Q: How does a binder grip a mostly helical site where histidines and charged side chains lie among hydrophobic ones? The target is a DUF2218 domain-containing protein from Chromohalobacter, and the binder is a nanobody, numbered sequentially rather than by an antibody scheme.

Target: MPVSHAVVPTTSGSRYINRLCKHWQHKLNVAHDEHQGRVEFDTGVCRLRAEPDALHLSLEAVDAEAREHLEHVVAVHLVRMASREDVDVAWRRDDA

Starting binder: QVQLQESGGGLVQAGGSLRLSCAASGRDFIPSQMGWYRQAPGKEREFVATINIPGRTNYADSVKGRFTISRDNAKNTVYLQMNSLKPEDTAVYYCAAKDDIRLPRGTGPSDFDYWGQGTQVTVSS

This is the structural model for those sequences.
Amino acid sequence: MPVSHAVVPTTSGSRYINRLCKHWQHKLNVAHDEHQGRVEFDTGVCRLRAEPDALHLSLEAVDAEAREHLEHVVAVHLVRMASREDVDVAWRRDDA
Amino acid sequence: QVQLQESGGGLVQAGGSLRLSCAASGRDFIPSQMGWYRQAPGKEREFVATINIPGRTNYADSVKGRFTISRDNAKNTVYLQMNSLKPEDTAVYYCAAKDDIRLPRGTGPSDFDYWGQGTQVTVSS
């Protein structure tokens, strides 16, 4: 399955996990706590992990089209939720 | 609740231009795809243009080179710049959007989750 990773420098990772997971929890199967989150899309899974100075993201998708789409969906929602800081979501693809 | 509001329709002479706008309500909602459809009296609703989150576009052959779709993800707004308008472009123009969880594929009306009320565009000869 296509996989992508990103590391977003931020001290607000737990807050972003909470906001992103709450956004999708009434549409999708979602689990989260202060340190990590899991969002199950129909075409893939996003995992989030908060460290003190970084938010780690991973996407596992059913195919390359779905991976590209989920990269955009997660990134654009995170950027909007981070309205008071400039976050940069740079995906690195793992073709295995 | 997601709602779409179109604006910018009106009466214009052939060869003129109009710019349609459509805003989607919902701060945390960013549609996976937005687009425009049109329906003339007595005809089926037809595809005009779509645009996805990164800005990739698709156009009906009848409007290529004359219409330009764009979007502002921060405002959840899609625009349709219509140049070189023809009487055949006369229709009610509908804004459409897909939920953020949907793949940005397909241009059939059943592929879209949300629809606006429509705005009339009338092109006189």

A: It has to cover nonpolar surface while finding partners for the polar groups it buries. All the structures and changes in binding here come from computation, not measurement.

Q: Hypothetically, would D99N make the starting design worse at binding or better?

A: Far worse, by prediction. The binder's Asp99, in CDR3, forms a salt bridge with the target's Lys27. Asparagine has a similar shape but no charge, and the variant finds no reliable binding position, which suggests the charge matters. Asp99 stays.

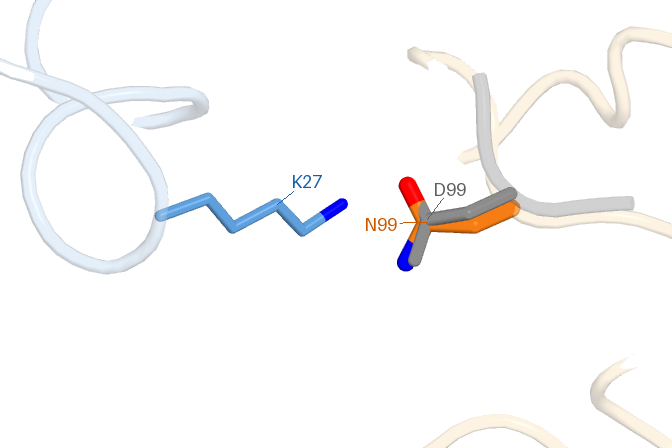
D99N beside target Lys27, with the old side chain gray, the new one orange and the target blue. Only one of the repeated predictions is pictured each time, with dashes for its possible hydrogen bonds; the description keeps to bonds found in a majority of the models.

Q: Do I30V, I101T and L103Y together favour binding or disfavour it?

A: They favour it in the model, and this becomes the best design so far. In CDR1, Val30 keeps the target's Val76 and His77, loses Arg80 and adds a backbone hydrogen bond to His77. In CDR3, Thr101 trades target Phe41 for Lys27. Tyr103 keeps target His69, spreads onto Thr43 and Ala66, and makes a backbone hydrogen bond to Asp42. That wider coverage may outweigh contacts lost elsewhere, but no single substitution can take the credit.

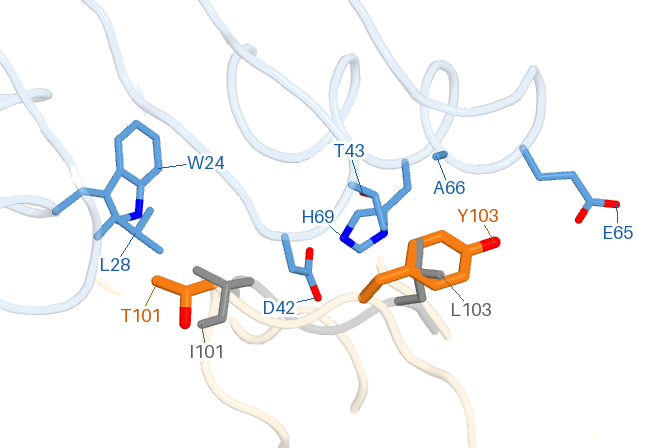
I101T and L103Y among target Leu28, Asp42, Thr43, Ala66 and His69.

Q: Does R56K render that design less effective at binding?

A: No, it is predicted to be about equally effective. Arg56 in CDR2 forms a salt bridge with target Glu68, while lysine makes no lasting contact, so the bridge may contribute little. Arg56 is retained.

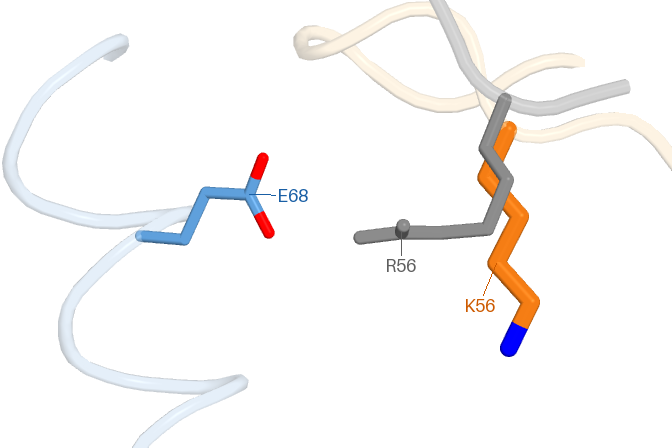
R56K near target Glu68.

Q: What's the verdict on P104N?

A: Unfavourable, with weaker predicted binding. Pro104 in CDR3 rests against target His69. Asparagine hydrogen-bonds to target Asp42 instead, while the binder's Val30 and Asp100 each lose a hydrogen bond. Proline's rigid ring may hold the loop in shape, and it stays.

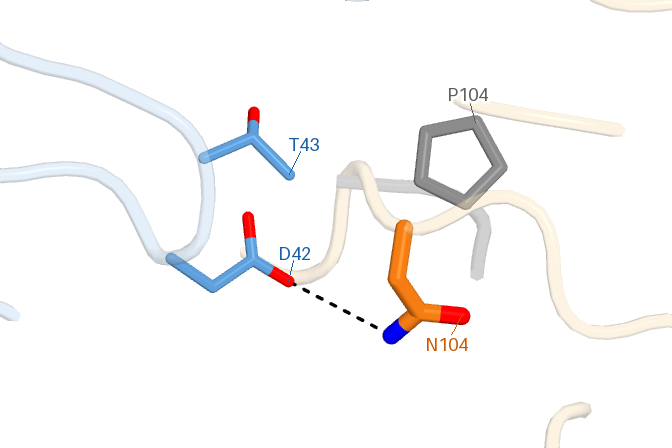
P104N near target Asp42 and Thr43, with the old binder laid onto the new pose.

Q: Would I53Y, R102Q and Y103R make binding worse or better?

A: Far worse in the prediction, so none is kept. Tyr53 in CDR2 gains a hydrogen bond to target His72 but loses isoleucine's contact with Val73. In CDR3, Gln102 only brushes the target, and Arg103 loses tyrosine's packing on target Ala66 and His69. The whole binder shifts, though the blame cannot be apportioned.

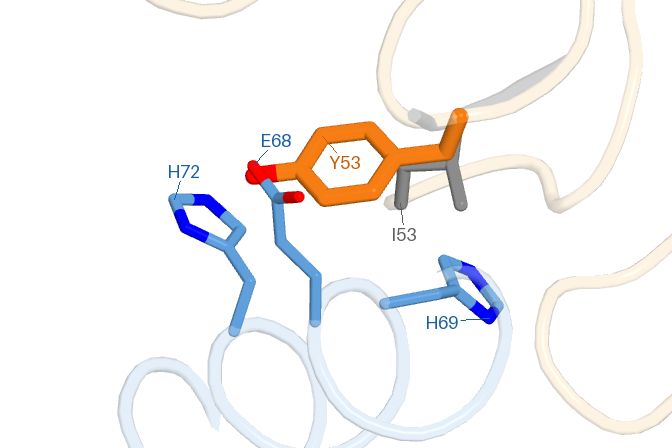
I53Y beside target Glu68, His69 and His72, with the old binder superposed on the new pose.

Q: Do I53V, R56G and D99S favour binding or disfavour it?

A: They strongly disfavour it in the model, leaving no trustworthy complex, and are dropped. They shorten the binder's Ile53, which lies against target His69, Val73 and His72, and remove the charges paired with target Glu68 and Lys27. Given D99N, losing Asp99 might be enough.

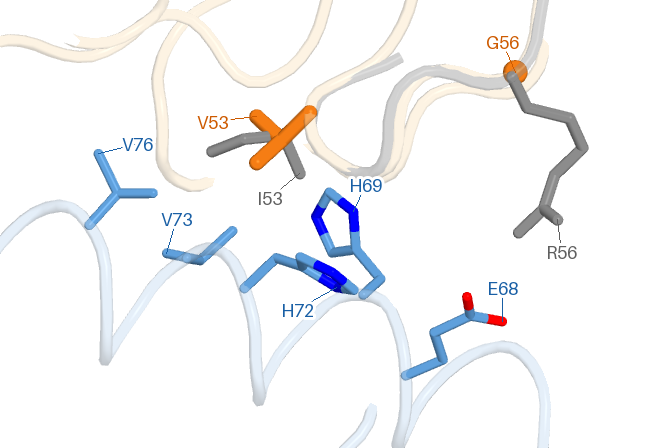
I53V and R56G near target Glu68, His69, His72 and Val73.

Q: Does V30E render the binder less effective?

A: Yes, it is predicted to be far less effective, with no well-defined binding position. The binder's Val30 nestles against target Val76 and His77, where a longer, charged side chain is probably costly to bury. Valine remains.

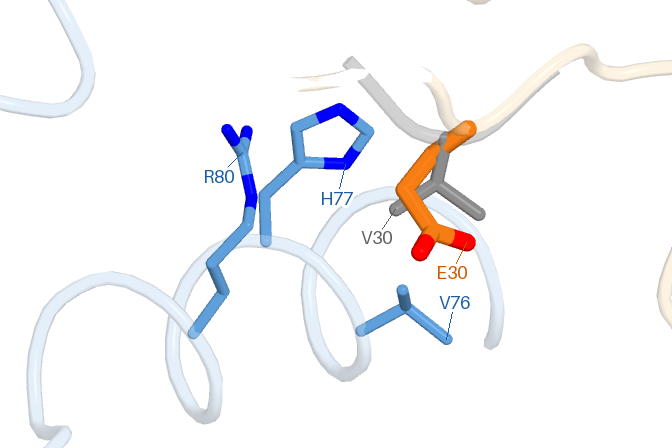
V30E beside target Val76, His77 and Arg80.

Q: What's the verdict on T101M, Y103S and R105Q?

A: Unfavourable, with much weaker computed binding, so they are discarded. The binder's Met101 adds packing on target Phe41, and Gln105 hydrogen-bonds to target Glu65, where arginine only grazed Thr43. Ser103, however, gives up tyrosine's contacts and scarcely reaches target His69. The missing ring is a plausible cause, though this variant doesn't isolate it.

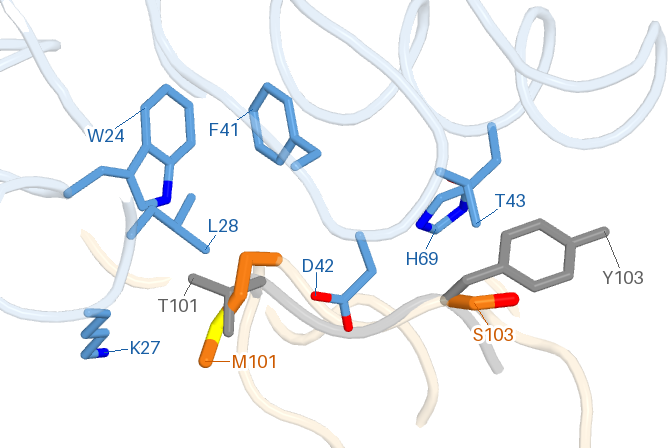
T101M and Y103S among target Lys27, Leu28, Phe41, Thr43 and His69.

Q: Hypothetically, would V30H, T101V and R102Y leave the binder worse or better?

A: Worse, as modelled, and none carries forward. The binder's His30 gains a hydrogen bond to target Arg80 but loses Val76 and the backbone bond to His77. Its Val101 packs much as threonine does, and Tyr102 leans on target Asp42. Backbone bonds from binder Phe29 and Asn73 to target Arg80 disappear, perhaps offsetting the gains.

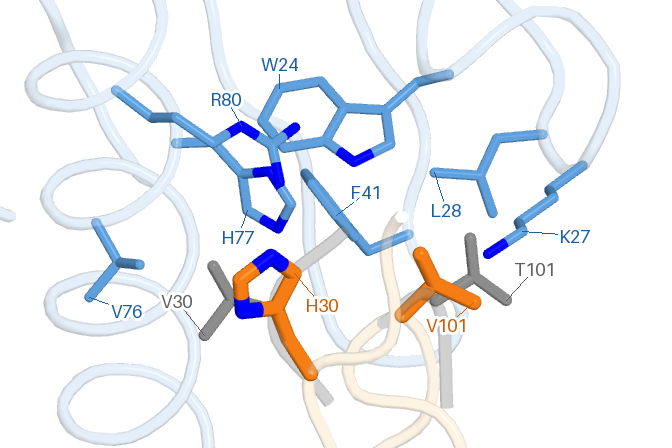
T101V and V30H with target Lys27, Leu28, Val76, His77 and Arg80.

Q: Does D28L favour binding or disfavour it?

A: It is predicted to favour it, and joins the best design so far. Asp28 in CDR1 offers just a backbone hydrogen bond to target His23. Leucine packs against target His23 and Met81, with a backbone bond to His77. A nonpolar side chain probably suits that ring and methionine better than a carboxylate does.

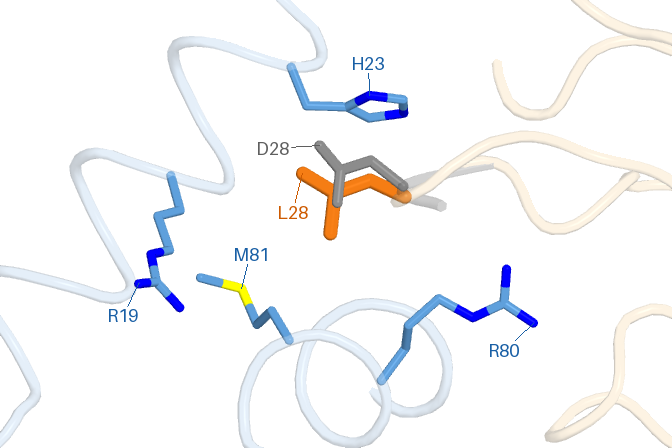
D28L near target Arg19, His23, Arg80 and Met81.

Q: Does P104Q make this updated binder less effective?

A: Yes, far less, by prediction. Glutamine loses proline's contact with target His69 and finds no stable replacement. The binder's Tyr103 and Asp100 pick up contacts, but these apparently cannot compensate, so Pro104 stays.

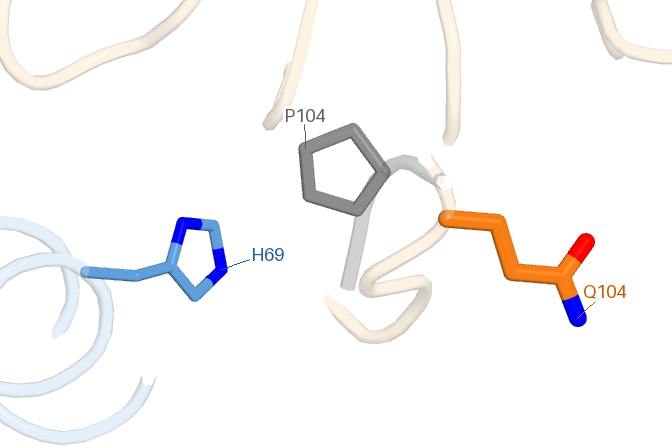
P104Q beside target His69.

Q: What's the verdict on K98V?

A: Favourable: predicted binding improves, and the variant becomes the best design so far. Neither lysine nor valine at this CDR3 position makes a lasting target contact, although binder Tyr103 regains packing on target Ala66 that was lost with D28L. Valine may support the loop's shape, but the contacts don't settle the reason.

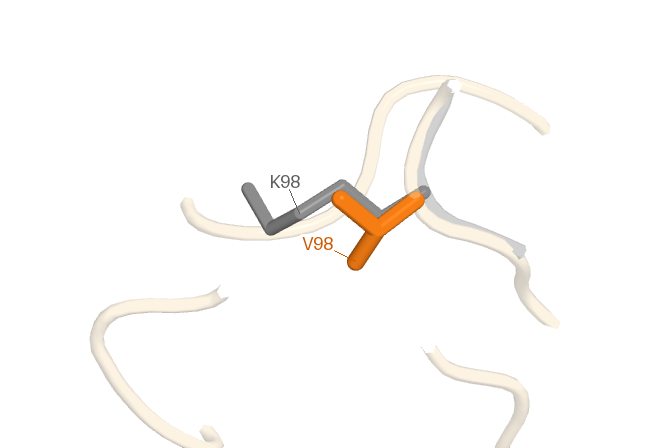
K98V, with no target residue close enough to draw.

Q: Would V30Q make binding worse or better?

A: Worse, in the model. The binder's Gln30 still lies against target Val76 and His77 but lacks the backbone hydrogen bond to His77. Compact valine, which is kept, may let the main chain sit closer.

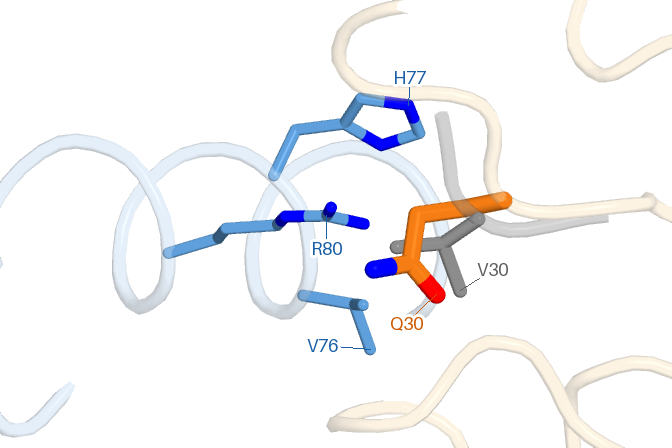
V30Q near target Val76, His77 and Arg80.

Q: Does Y103N favour binding or disfavour it?

A: It disfavours predicted binding, so Tyr103 remains. Asparagine preserves the backbone bond to target Asp42 and the contact with His69, and adds a hydrogen bond to Glu65. It no longer covers target Thr43 and Ala66, suggesting that the broad ring is worth more than the extra polar contact.

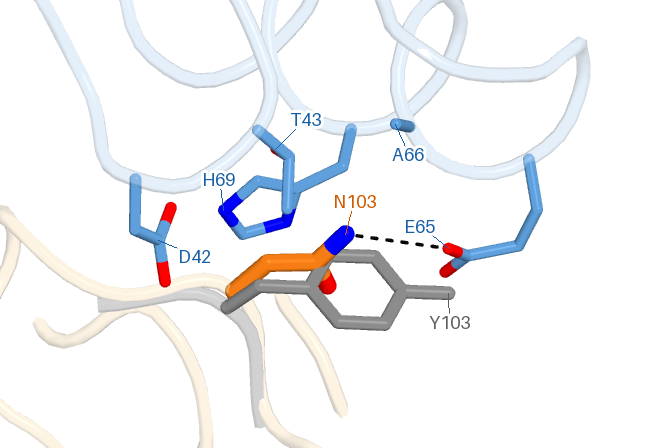
Y103N among target Asp42, Thr43, Glu65, Ala66 and His69.

Q: Does D100I render the binder less effective?

A: Yes, it is expected to bind far less well and is rejected. Asp100 in CDR3 hydrogen-bonds to the target's His23, Trp24 and His77. Isoleucine touches target Val73 and His77, but its side chain cannot make those bonds, probably leaving ring nitrogens covered without a partner.

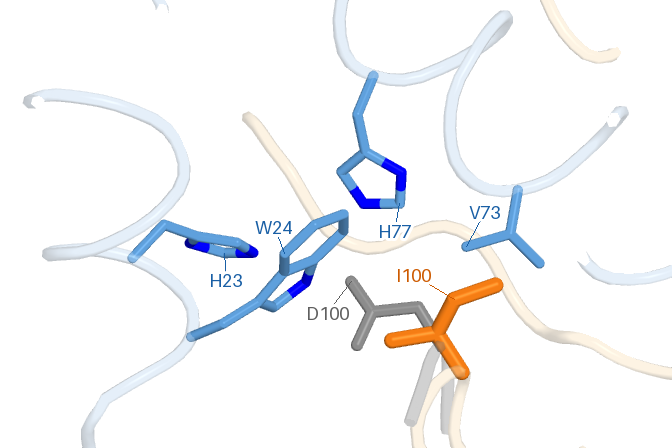
D100I with target His23, Trp24, Val73 and His77.

Q: What's the verdict on R102Y alone?

A: Unfavourable, with much weaker predicted binding, so the binder keeps Arg102. Both residues only skim target Asp42 and His69, and the contacts don't explain the loss.

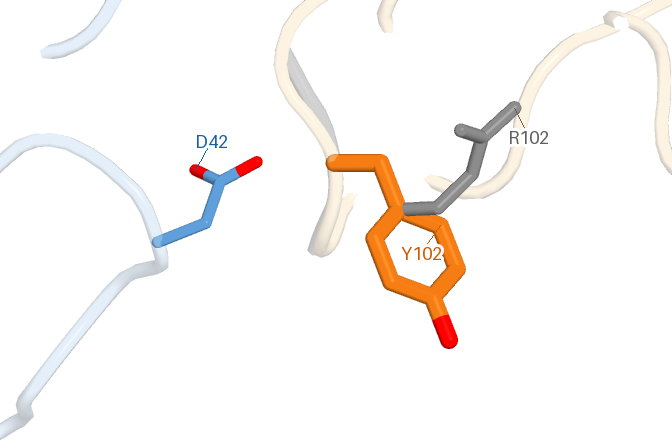
R102Y beside target Asp42.

Q: Hypothetically, would P104H make this binder worse or better?

A: Far worse, as computed, and proline is retained. Histidine fails to keep the contact with target His69, and binder Tyr103 slips off target Ala66, despite new hydrogen bonds elsewhere. As with asparagine and glutamine, the cost may lie in both packing and loop rigidity.

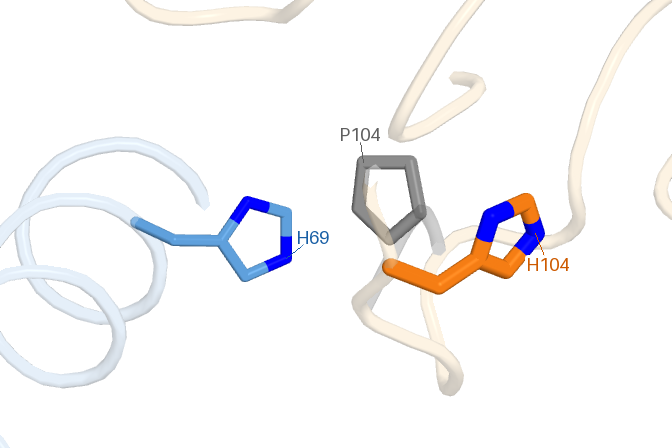
P104H near target His69.

Q: Which design comes out best overall?

A: The one carrying D28L, I30V, K98V, I101T and L103Y. It is predicted to bind far better than the start, with a confidently modelled interface.

Its sequence: QVQLQESGGGLVQAGGSLRLSCAASGRLFVPSQMGWYRQAPGKEREFVATINIPGRTNYADSVKGRFTISRDNAKNTVYLQMNSLKPEDTAVYYCAAVDDTRYPRGTGPSDFDYWGQGTQVTVSS

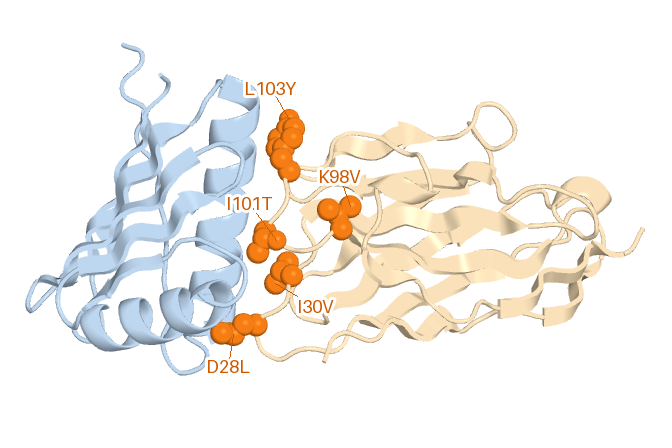
The final complex, with the target pale blue, the binder pale orange and side chains that differ from the start as orange spheres.

Q: What does this target want from a binder?

A: The predictions favour two acidic anchors surrounded by close packing. The binder's Asp99 pairs with target Lys27, and its Asp100 bonds to target His23, Trp24 and His77. CDR1 does best with nonpolar residues: leucine at 28 against target His23 and Met81, and compact valine at 30 against target Val76 and His77.

In CDR3, they favour a broad aromatic ring at 103 over target Thr43, Ala66 and His69, and proline at 104. Valine at 98 and arginine at 102 are also preferred, for less clear reasons. Binder Ile53 covers target His72, Val73 and Val76, though no variant changes it alone.

They argue against neutralising either anchor, putting longer polar side chains at 30, shrinking Tyr103 or replacing Pro104. Here, a new hydrogen bond seldom seems to repay lost packing.